# Designing a minibinder for a bacterial XRE family transcriptional regulator

The starting design is an 86-residue helical minibinder that lays its first and third helices against the target, a bacterial XRE family transcriptional regulator. All structures and outcomes here are computed predictions, unconfirmed by experiment.

Target sequence: MLDNKISVYRAEKKMTQQELADAVGVSRQTILSIEKNRYNPSLILAIKIAKAVDKPIMDVFDYKEE

Starting design: SDDSSSELFVIVMKIAKQGDEEFYRKKFQLLIKQARASLVKDILIFLIEYRGKEFVETMAKSLLKDPDLSEENKEVVKKYLKELES

Predicted complex (target, then binder):
Amino acid sequence: MLDNKISVYRAEKKMTQQELADAVGVSRQTILSIEKNRYNPSLILAIKIAKAVDKPIMDVFDYKEE
Amino acid sequence: SDDSSSELFVIVMKIAKQGDEEFYRKKFQLLIKQARASLVKDILIFLIEYRGKEFVETMAKSLLKDPDLSEENKEVVKKYLKELES
């Protein structure tokens, strides 16, 4: 399972879900689904998200054993 | 396809959570040797973000000497190294 801190780091930059979605080229609903752990992003999308919130990808996403 | 890329992200994150640098290098080298050619570049891009350019260049040069690396994946690695030099 992949946990994420997207909402935390996005809020740190004062970005809305829509602003992050625009920056990485997806819908706001896609960002919401990823934040809620309903959808795992592709590797490339995960990299774009981490860059958009200015955090290392290993800080934004964390692998957890089930 | 997209499903394979999402599965790849979980795999690379599992590897990255483990071990020291030597463990990461060996596991990512194995992953690149086993991956479909269409995913090899994605793995290399992740490794740039995770460990930086120098790590990836060193690992890629070692991979190009590995007899178990397919010719198809070797060509992808060679192309990516050229892009890094630019």

In binder helix 1, Phe9 fills a hydrophobic patch formed by target Leu2, Pro41, Leu43, Ala46, Ile57 and Phe61. Binder Ser6 hydrogen-bonds to the backbone of target Asn40, and binder Lys17 pairs with target Asp62. In helix 3, Phe46 lies against target Leu43 and Ile57, while Glu49 forms a salt bridge with target Lys51.

Every substitution is in the binder. Each mutant is made from, and compared with, the best design so far, called the baseline.

## 1. Ser5Asn and Lys14Glu

Problem: What do these helix 1 substitutions do?

Solution: Predicted binding is about the same, so the baseline stays. Asn5 only grazes target Ser42, where serine also brushed Leu43. Glu14 rests on target Tyr63 as lysine did, suggesting that this contact depends little on charge.

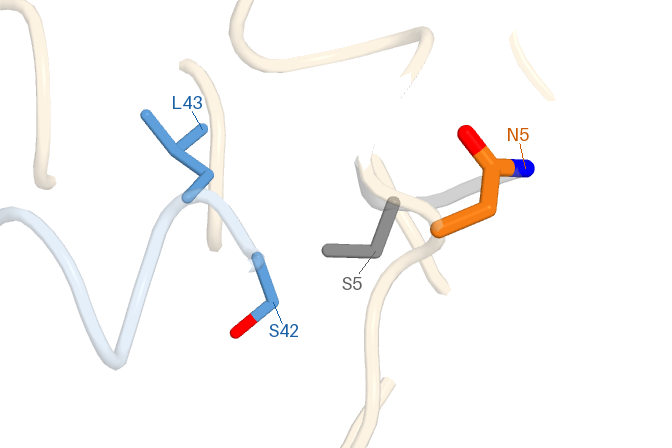
Ser5Asn beside target Ser42 and Leu43, with the old side chain gray, the new one orange and target residues blue. Here and below, any dashes link polar atoms that lie close in one sampled model; the description keeps to bonds found in a majority of the models.

## 2. Phe9Leu and Lys14Ile

Problem: How does helix 1 fare with aliphatic side chains at both positions?

Solution: The modelled interface improves, and both substitutions are carried forward. Leu9 keeps target Leu2, Pro41, Leu43 and Ala46 but gives up Ile57 and Phe61. Ile14 offers target Tyr63 a wholly nonpolar surface, and binder Val12 now meets target Leu43. The smaller leucine may let the helix settle closer, though either substitution could be responsible.

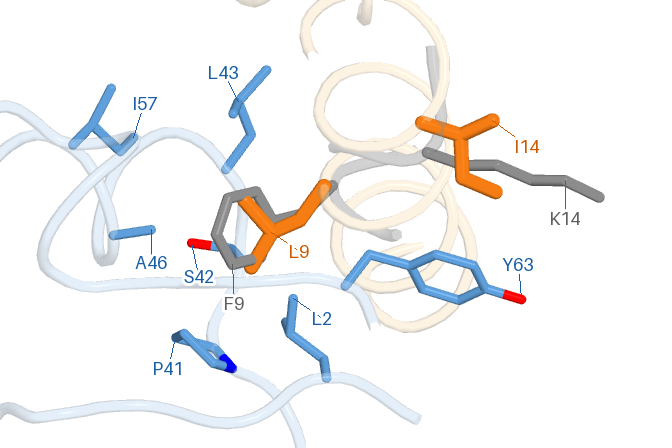
Phe9Leu and Lys14Ile with target Leu2, Pro41, Leu43, Ala46, Ile57 and Tyr63.

## 3. Val10Ile, Met13Leu and Gly19Lys

Problem: What follows from two helix 1 substitutions and a loop lysine?

Solution: Predicted binding is stronger, making this the baseline. Ile10 stays on target Tyr63. Leu13 keeps target Met58 and Phe61 but loses Ile57, binder Leu9 leaves target Leu2, and Lys19 has no lasting contact. The contacts do not explain the gain, although leucine is less flexible than methionine and may cost less to fix in place.

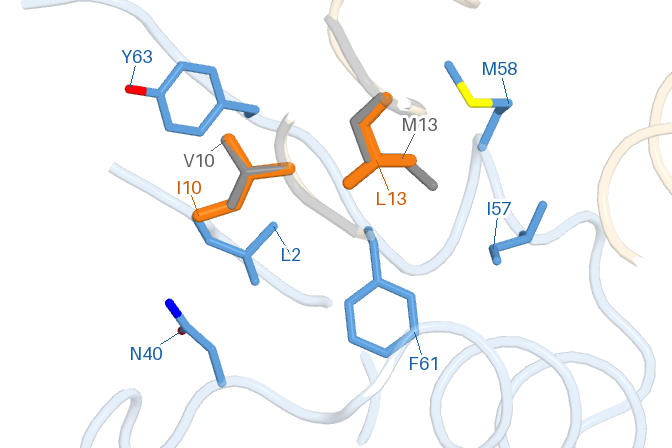
Met13Leu and Val10Ile with target Ile57, Met58, Phe61 and Tyr63.

## 4. Ile10Glu and Asp42Met

Problem: What if helix 1 gains an acid and helix 3 loses one?

Solution: The modelled interaction gets weaker, and the mutant is dropped. Glu10 still meets target Tyr63, and Met42 still meets target Ile44. However, binder Leu13 loses target Phe61, and binder Ile45 loses target Ile44. A carboxylate may suit the aromatic edge less well than isoleucine, but Met42 could also contribute.

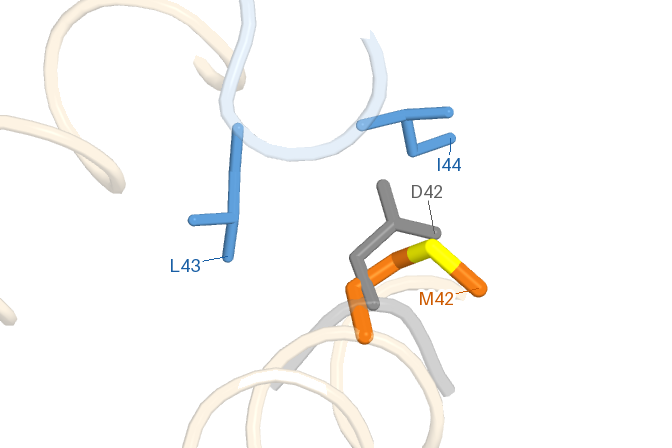
Asp42Met beside target Leu43 and Ile44.

## 5. Ser6Gln and Phe46Val

Problem: What happens with a longer residue in helix 1 and a smaller one in helix 3?

Solution: Predicted binding is far weaker, so neither is kept. Ser6 lay against target Asn40, and Phe46 covered target Leu43 and Ile57. The mutant cannot be placed reliably, leaving its contacts unknown. Valine may leave a hydrophobic gap, or glutamine may crowd the target loop.

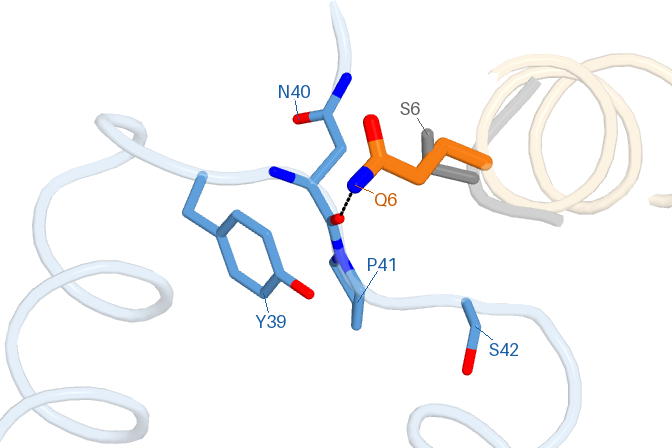
Ser6Gln with target Tyr39, Asn40, Pro41 and Ser42.

## 6. Leu9Ile and Phe46Leu

Problem: What is the effect of these hydrophobic exchanges in helices 1 and 3?

Solution: The modelled interface deteriorates sharply, and the baseline stands. Again no dependable pose emerges. Isoleucine branches nearer the backbone and may fit target Pro41, Leu43 and Ala46 poorly. This mutant and the previous one both remove the Phe46 ring, which suggests that it matters without isolating its role.

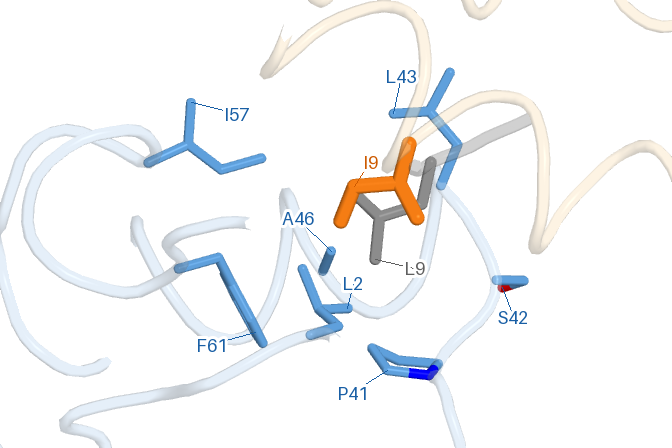
Leu9Ile with target Pro41, Leu43, Ala46, Ile57 and Phe61.

## 7. Ser5Gly, Tyr50Asp and Glu71Lys

Problem: How do substitutions in helices 1, 3 and 5 combine?

Solution: This mutant is superior by the score and becomes the baseline. Gly5 keeps the baseline's backbone-to-backbone hydrogen bond with target Leu43, while serine's other contacts disappear. Asp50 only skims target Met58, which tyrosine covered, and Lys71 makes no persistent contact.

Binder Phe46 now reaches target Met58 and binder Ile45 gains target Ile47, while binder Asp42 leaves target Ile44. Removing bulk may let helix 3 reseat, but no single substitution can be credited.

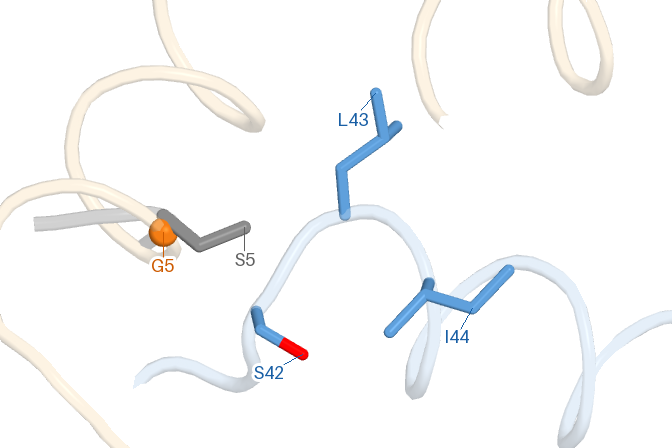
Ser5Gly beside target Ser42, Leu43 and Ile44.

## 8. Ser4Pro and Glu75Lys

Problem: What comes of proline early in helix 1 and a charge reversal in helix 5?

Solution: The modelled interaction is essentially unchanged, and neither is retained. Neither position holds a target contact before or after. Proline is often tolerated in a helix's first turn, which may apply here.

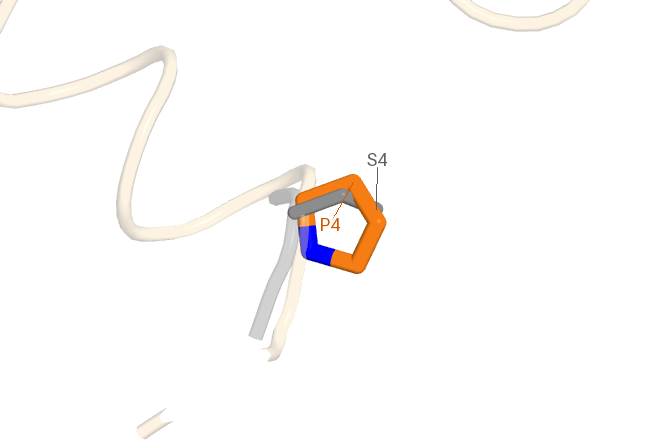
Ser4Pro, with no target residue near enough to draw.

## 9. Glu7Gln and Phe23Lys

Problem: How does the design respond to an amide in helix 1 and a lysine in helix 2?

Solution: Predicted binding is stronger, and both join the baseline. Neither position touches the target consistently in either design, so contacts offer no explanation. The more positive net charge or an effect on the binder's fold might contribute.

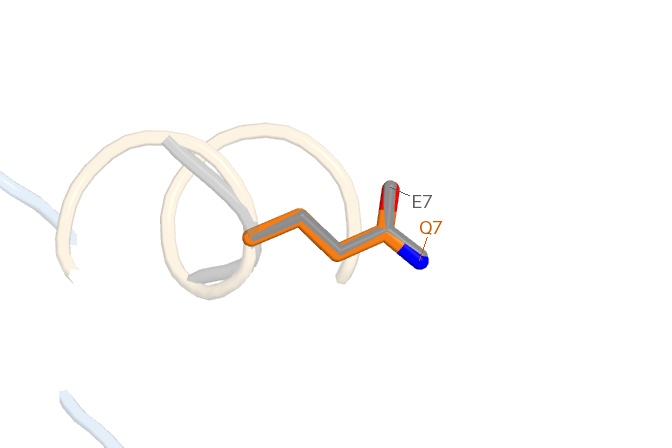
Glu7Gln, with no target residue close enough to show.

## 10. Val12Leu and Phe55Tyr

Problem: What do slightly larger side chains in helices 1 and 4 do?

Solution: The mutant is inferior by the score and is set aside. Leu12 remains on target Leu43, and position 55 stays out of contact. Binder Ser6 gains a hydrogen bond to the backbone of target Pro41, but binder Leu13 loses target Met58 and binder Glu49 loses its packing against target Lys51. Added bulk at either site may nudge the helices out of place.

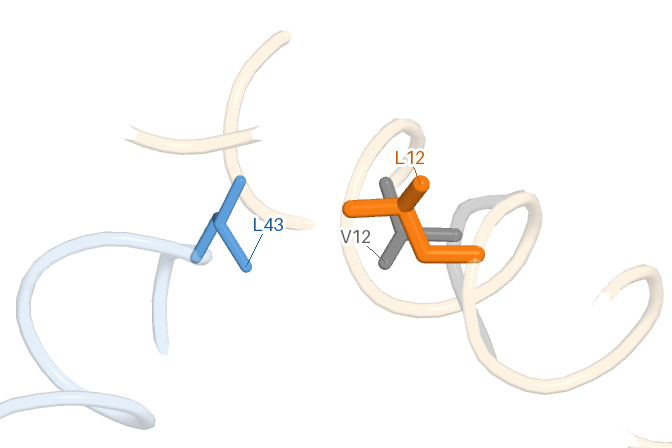
Val12Leu beside target Leu43.

## 11. Leu8Gln, Ile45Met and Asp50Thr

Problem: What results from one substitution in helix 1 and two in helix 3?

Solution: Predicted binding holds roughly level, leaving the baseline in place. Gln8 still lies on target Leu43, which binder Asp42 now touches too. Met45 reaches target Ile44 as well as Ile47, and Thr50 brushes target Ile57 and Met58. The extra contacts bring no net gain, perhaps because the polar Gln8 offsets them.

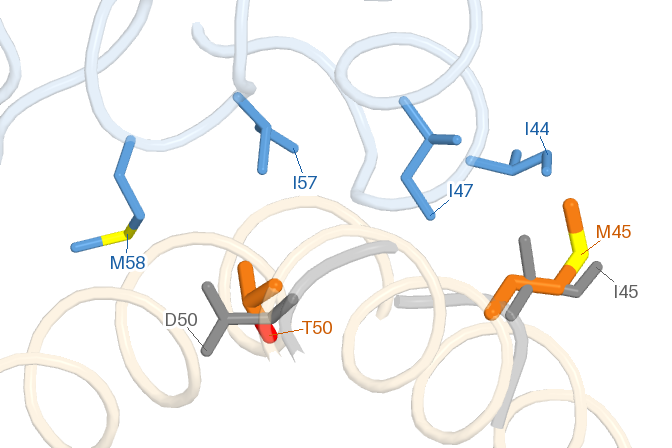
Ile45Met and Asp50Thr with target Ile44, Ile47, Ile57 and Met58.

## 12. Ser6Thr and Glu22Lys

Problem: What do an added methyl in helix 1 and a charge reversal in helix 2 change?

Solution: The modelled interface is comparable, and the baseline stays. Threonine retains a hydroxyl and, like serine, sits against target Asn40 and hydrogen-bonds to its backbone. Position 22 has no regular target partner.

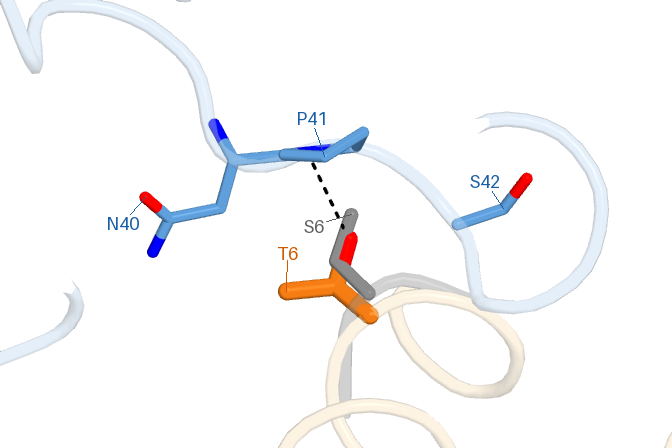
Ser6Thr with target Asn40, Pro41 and Ser42.

## 13. Leu13Met, Lys17Gln and Ile43Phe

Problem: What happens when two helix 1 substitutions accompany a new ring in helix 3?

Solution: The modelled interaction gets much weaker, and all three are discarded. Met13 keeps target Met58 and Phe61 but misses Tyr63, which leucine reaches in the current baseline. Gln17 preserves a hydrogen bond to the backbone of target Tyr63 but cannot form the salt bridge with Asp62. Binder Phe43 presses on target Leu43, which isoleucine only grazed.

Binder Leu9 gains target Leu2, and binder Glu49 gains target Ile57. Yet Glu49 loses its salt bridge, and binder Gly5 its backbone hydrogen bond. The lost polar anchors plausibly outweigh the new packing.

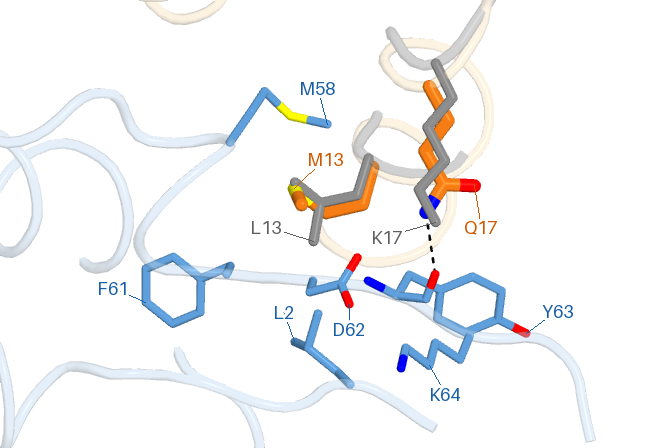
Leu13Met and Lys17Gln with target Met58, Phe61, Asp62 and Tyr63.

## 14. Ile43Phe, Glu49Gln and Asp50Val

Problem: How does helix 3 fare with that ring and two fewer acids?

Solution: Predicted binding is far weaker, so the baseline remains. Gln49 loses the salt bridge and only skims target Ile47, Lys51 and Ile57. Val50 settles on target Met58, and binder Phe43 on target Leu43. Binder Ser6 loses its hydrogen bond to target Asn40, and binder Leu8 leaves target Leu43. Both Ile43Phe mutants disturb the start of helix 1, so the ring may act as a wedge, though both also lose the bridge to target Lys51.

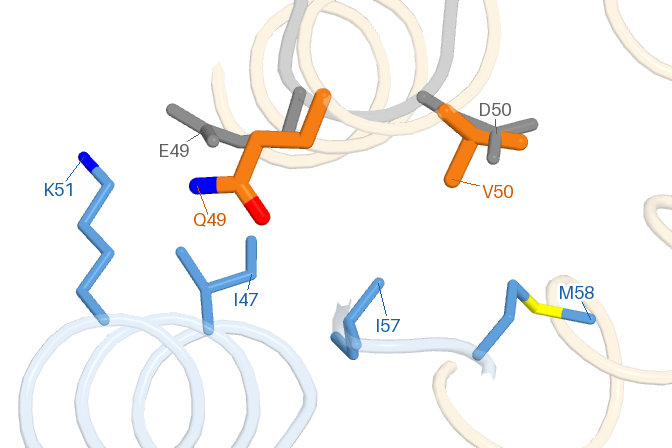
Glu49Gln and Asp50Val with target Ile47, Lys51, Ile57 and Met58.

## 15. Ser6Thr, Gln18Ile and Lys78Glu

Problem: What if Thr6 comes with substitutions in a loop and helix 5?

Solution: The mutant is about equal by the score and is not adopted. Thr6 reproduces serine's contacts with target Asn40, while positions 18 and 78 stay off the interface.

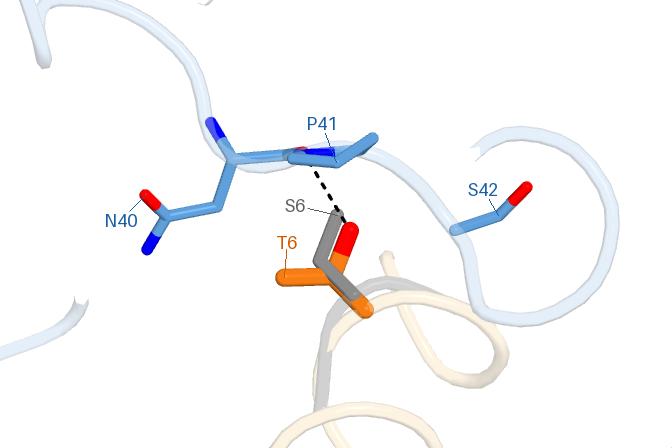
Ser6Thr near target Asn40, Pro41 and Ser42.

## 16. Ser6Thr and Leu30Asn

Problem: And if Thr6 is paired with a polar residue in helix 2?

Solution: Predicted binding barely moves, nor does the baseline change. The hydrogen bond to target Asn40 persists, and position 30 has no stable contact. Serine and threonine appear interchangeable at position 6.

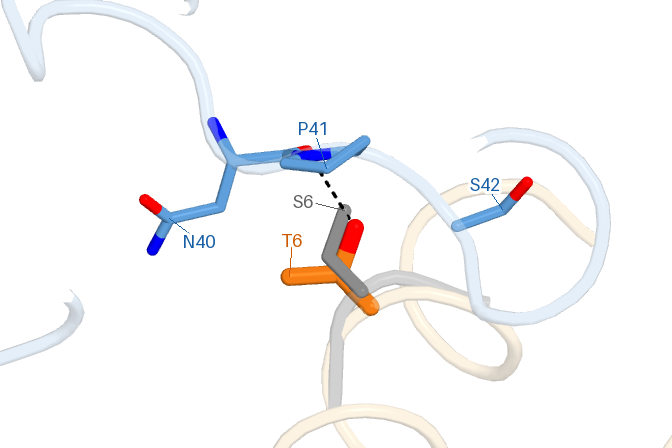
Ser6Thr alongside target Asn40, Pro41 and Ser42.

## 17. Lys26Arg and Glu72Lys

Problem: What do these charged substitutions in helices 2 and 5 do?

Solution: The modelled interaction stays much the same, and neither is kept. Both positions lack sustained target contacts. Added positive charge alone does not seem to be a general route to improvement.

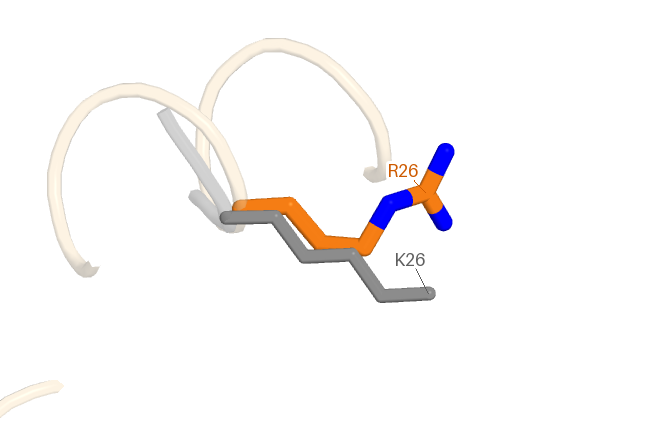
Lys26Arg, with no target residue within drawing range.

## 18. Leu9Ala, Ala16Asp and Asp50Asn

Problem: What follows from alanine and aspartate in helix 1 and asparagine in helix 3?

Solution: The modelled interface deteriorates greatly, and the mutant is rejected. The pose shifts, and none of the new residues keeps a target contact. Binder Val12 leaves target Leu43, while binder Leu13 and Lys17 lose target Tyr63. Ala9 probably underfills leucine's hydrophobic patch, and Asp16 puts a charge where alanine met target Met58. Either could dislodge helix 1.

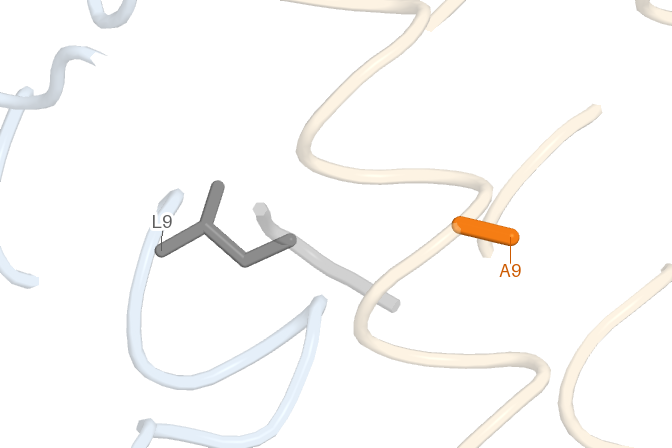
Leu9Ala, with the old binder overlaid on the new pose and no target residue near enough to draw.

## The final design and what the target wants

The best design is mutant 9, which accumulates the substitutions of mutants 2, 3, 7 and 9. Its predicted binding is far stronger than the starting design's, and its interface is modelled with confidence.

Final design: SDDSGSQLLIIVLIIAKQKDEEKYRKKFQLLIKQARASLVKDILIFLIEDRGKEFVETMAKSLLKDPDLSKENKEVVKKYLKELES

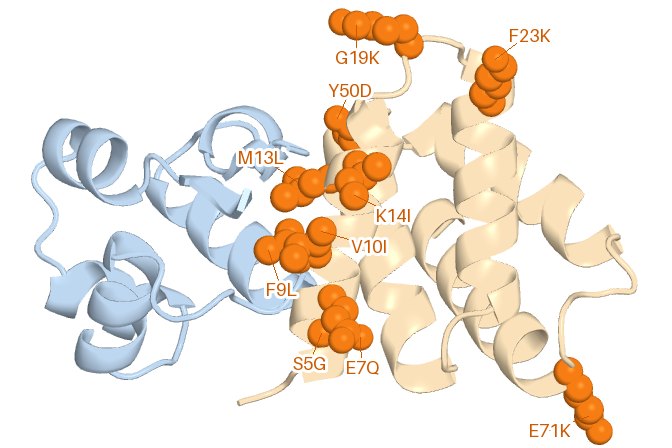
The final complex, with the target pale blue, the binder pale orange and side chains that differ from the start as orange spheres.

Since substitutions come in groups, individual preferences are inferences. The predictions favor a closely fitted hydrophobic center: binder Leu9 on target Pro41, Leu43 and Ala46, binder Leu13 on target Met58, Phe61 and Tyr63, and binder Phe46 across target Leu43, Ile57 and Met58. Around these, they favor binder Ile10 and Ile14 beside target Tyr63, and compact side chains at binder positions 12, 16 and 50.

At the rim, they favor binder Gly5 bonded to the backbone of target Leu43, serine or threonine at position 6 for target Asn40, and salt bridges from binder Lys17 and Glu49 to target Asp62 and Lys51.

They disfavor mutants that shrink binder Phe46, put alanine or isoleucine at 9, add bulk at 12 or 43, place acids at 10 or 16, or break those salt bridges.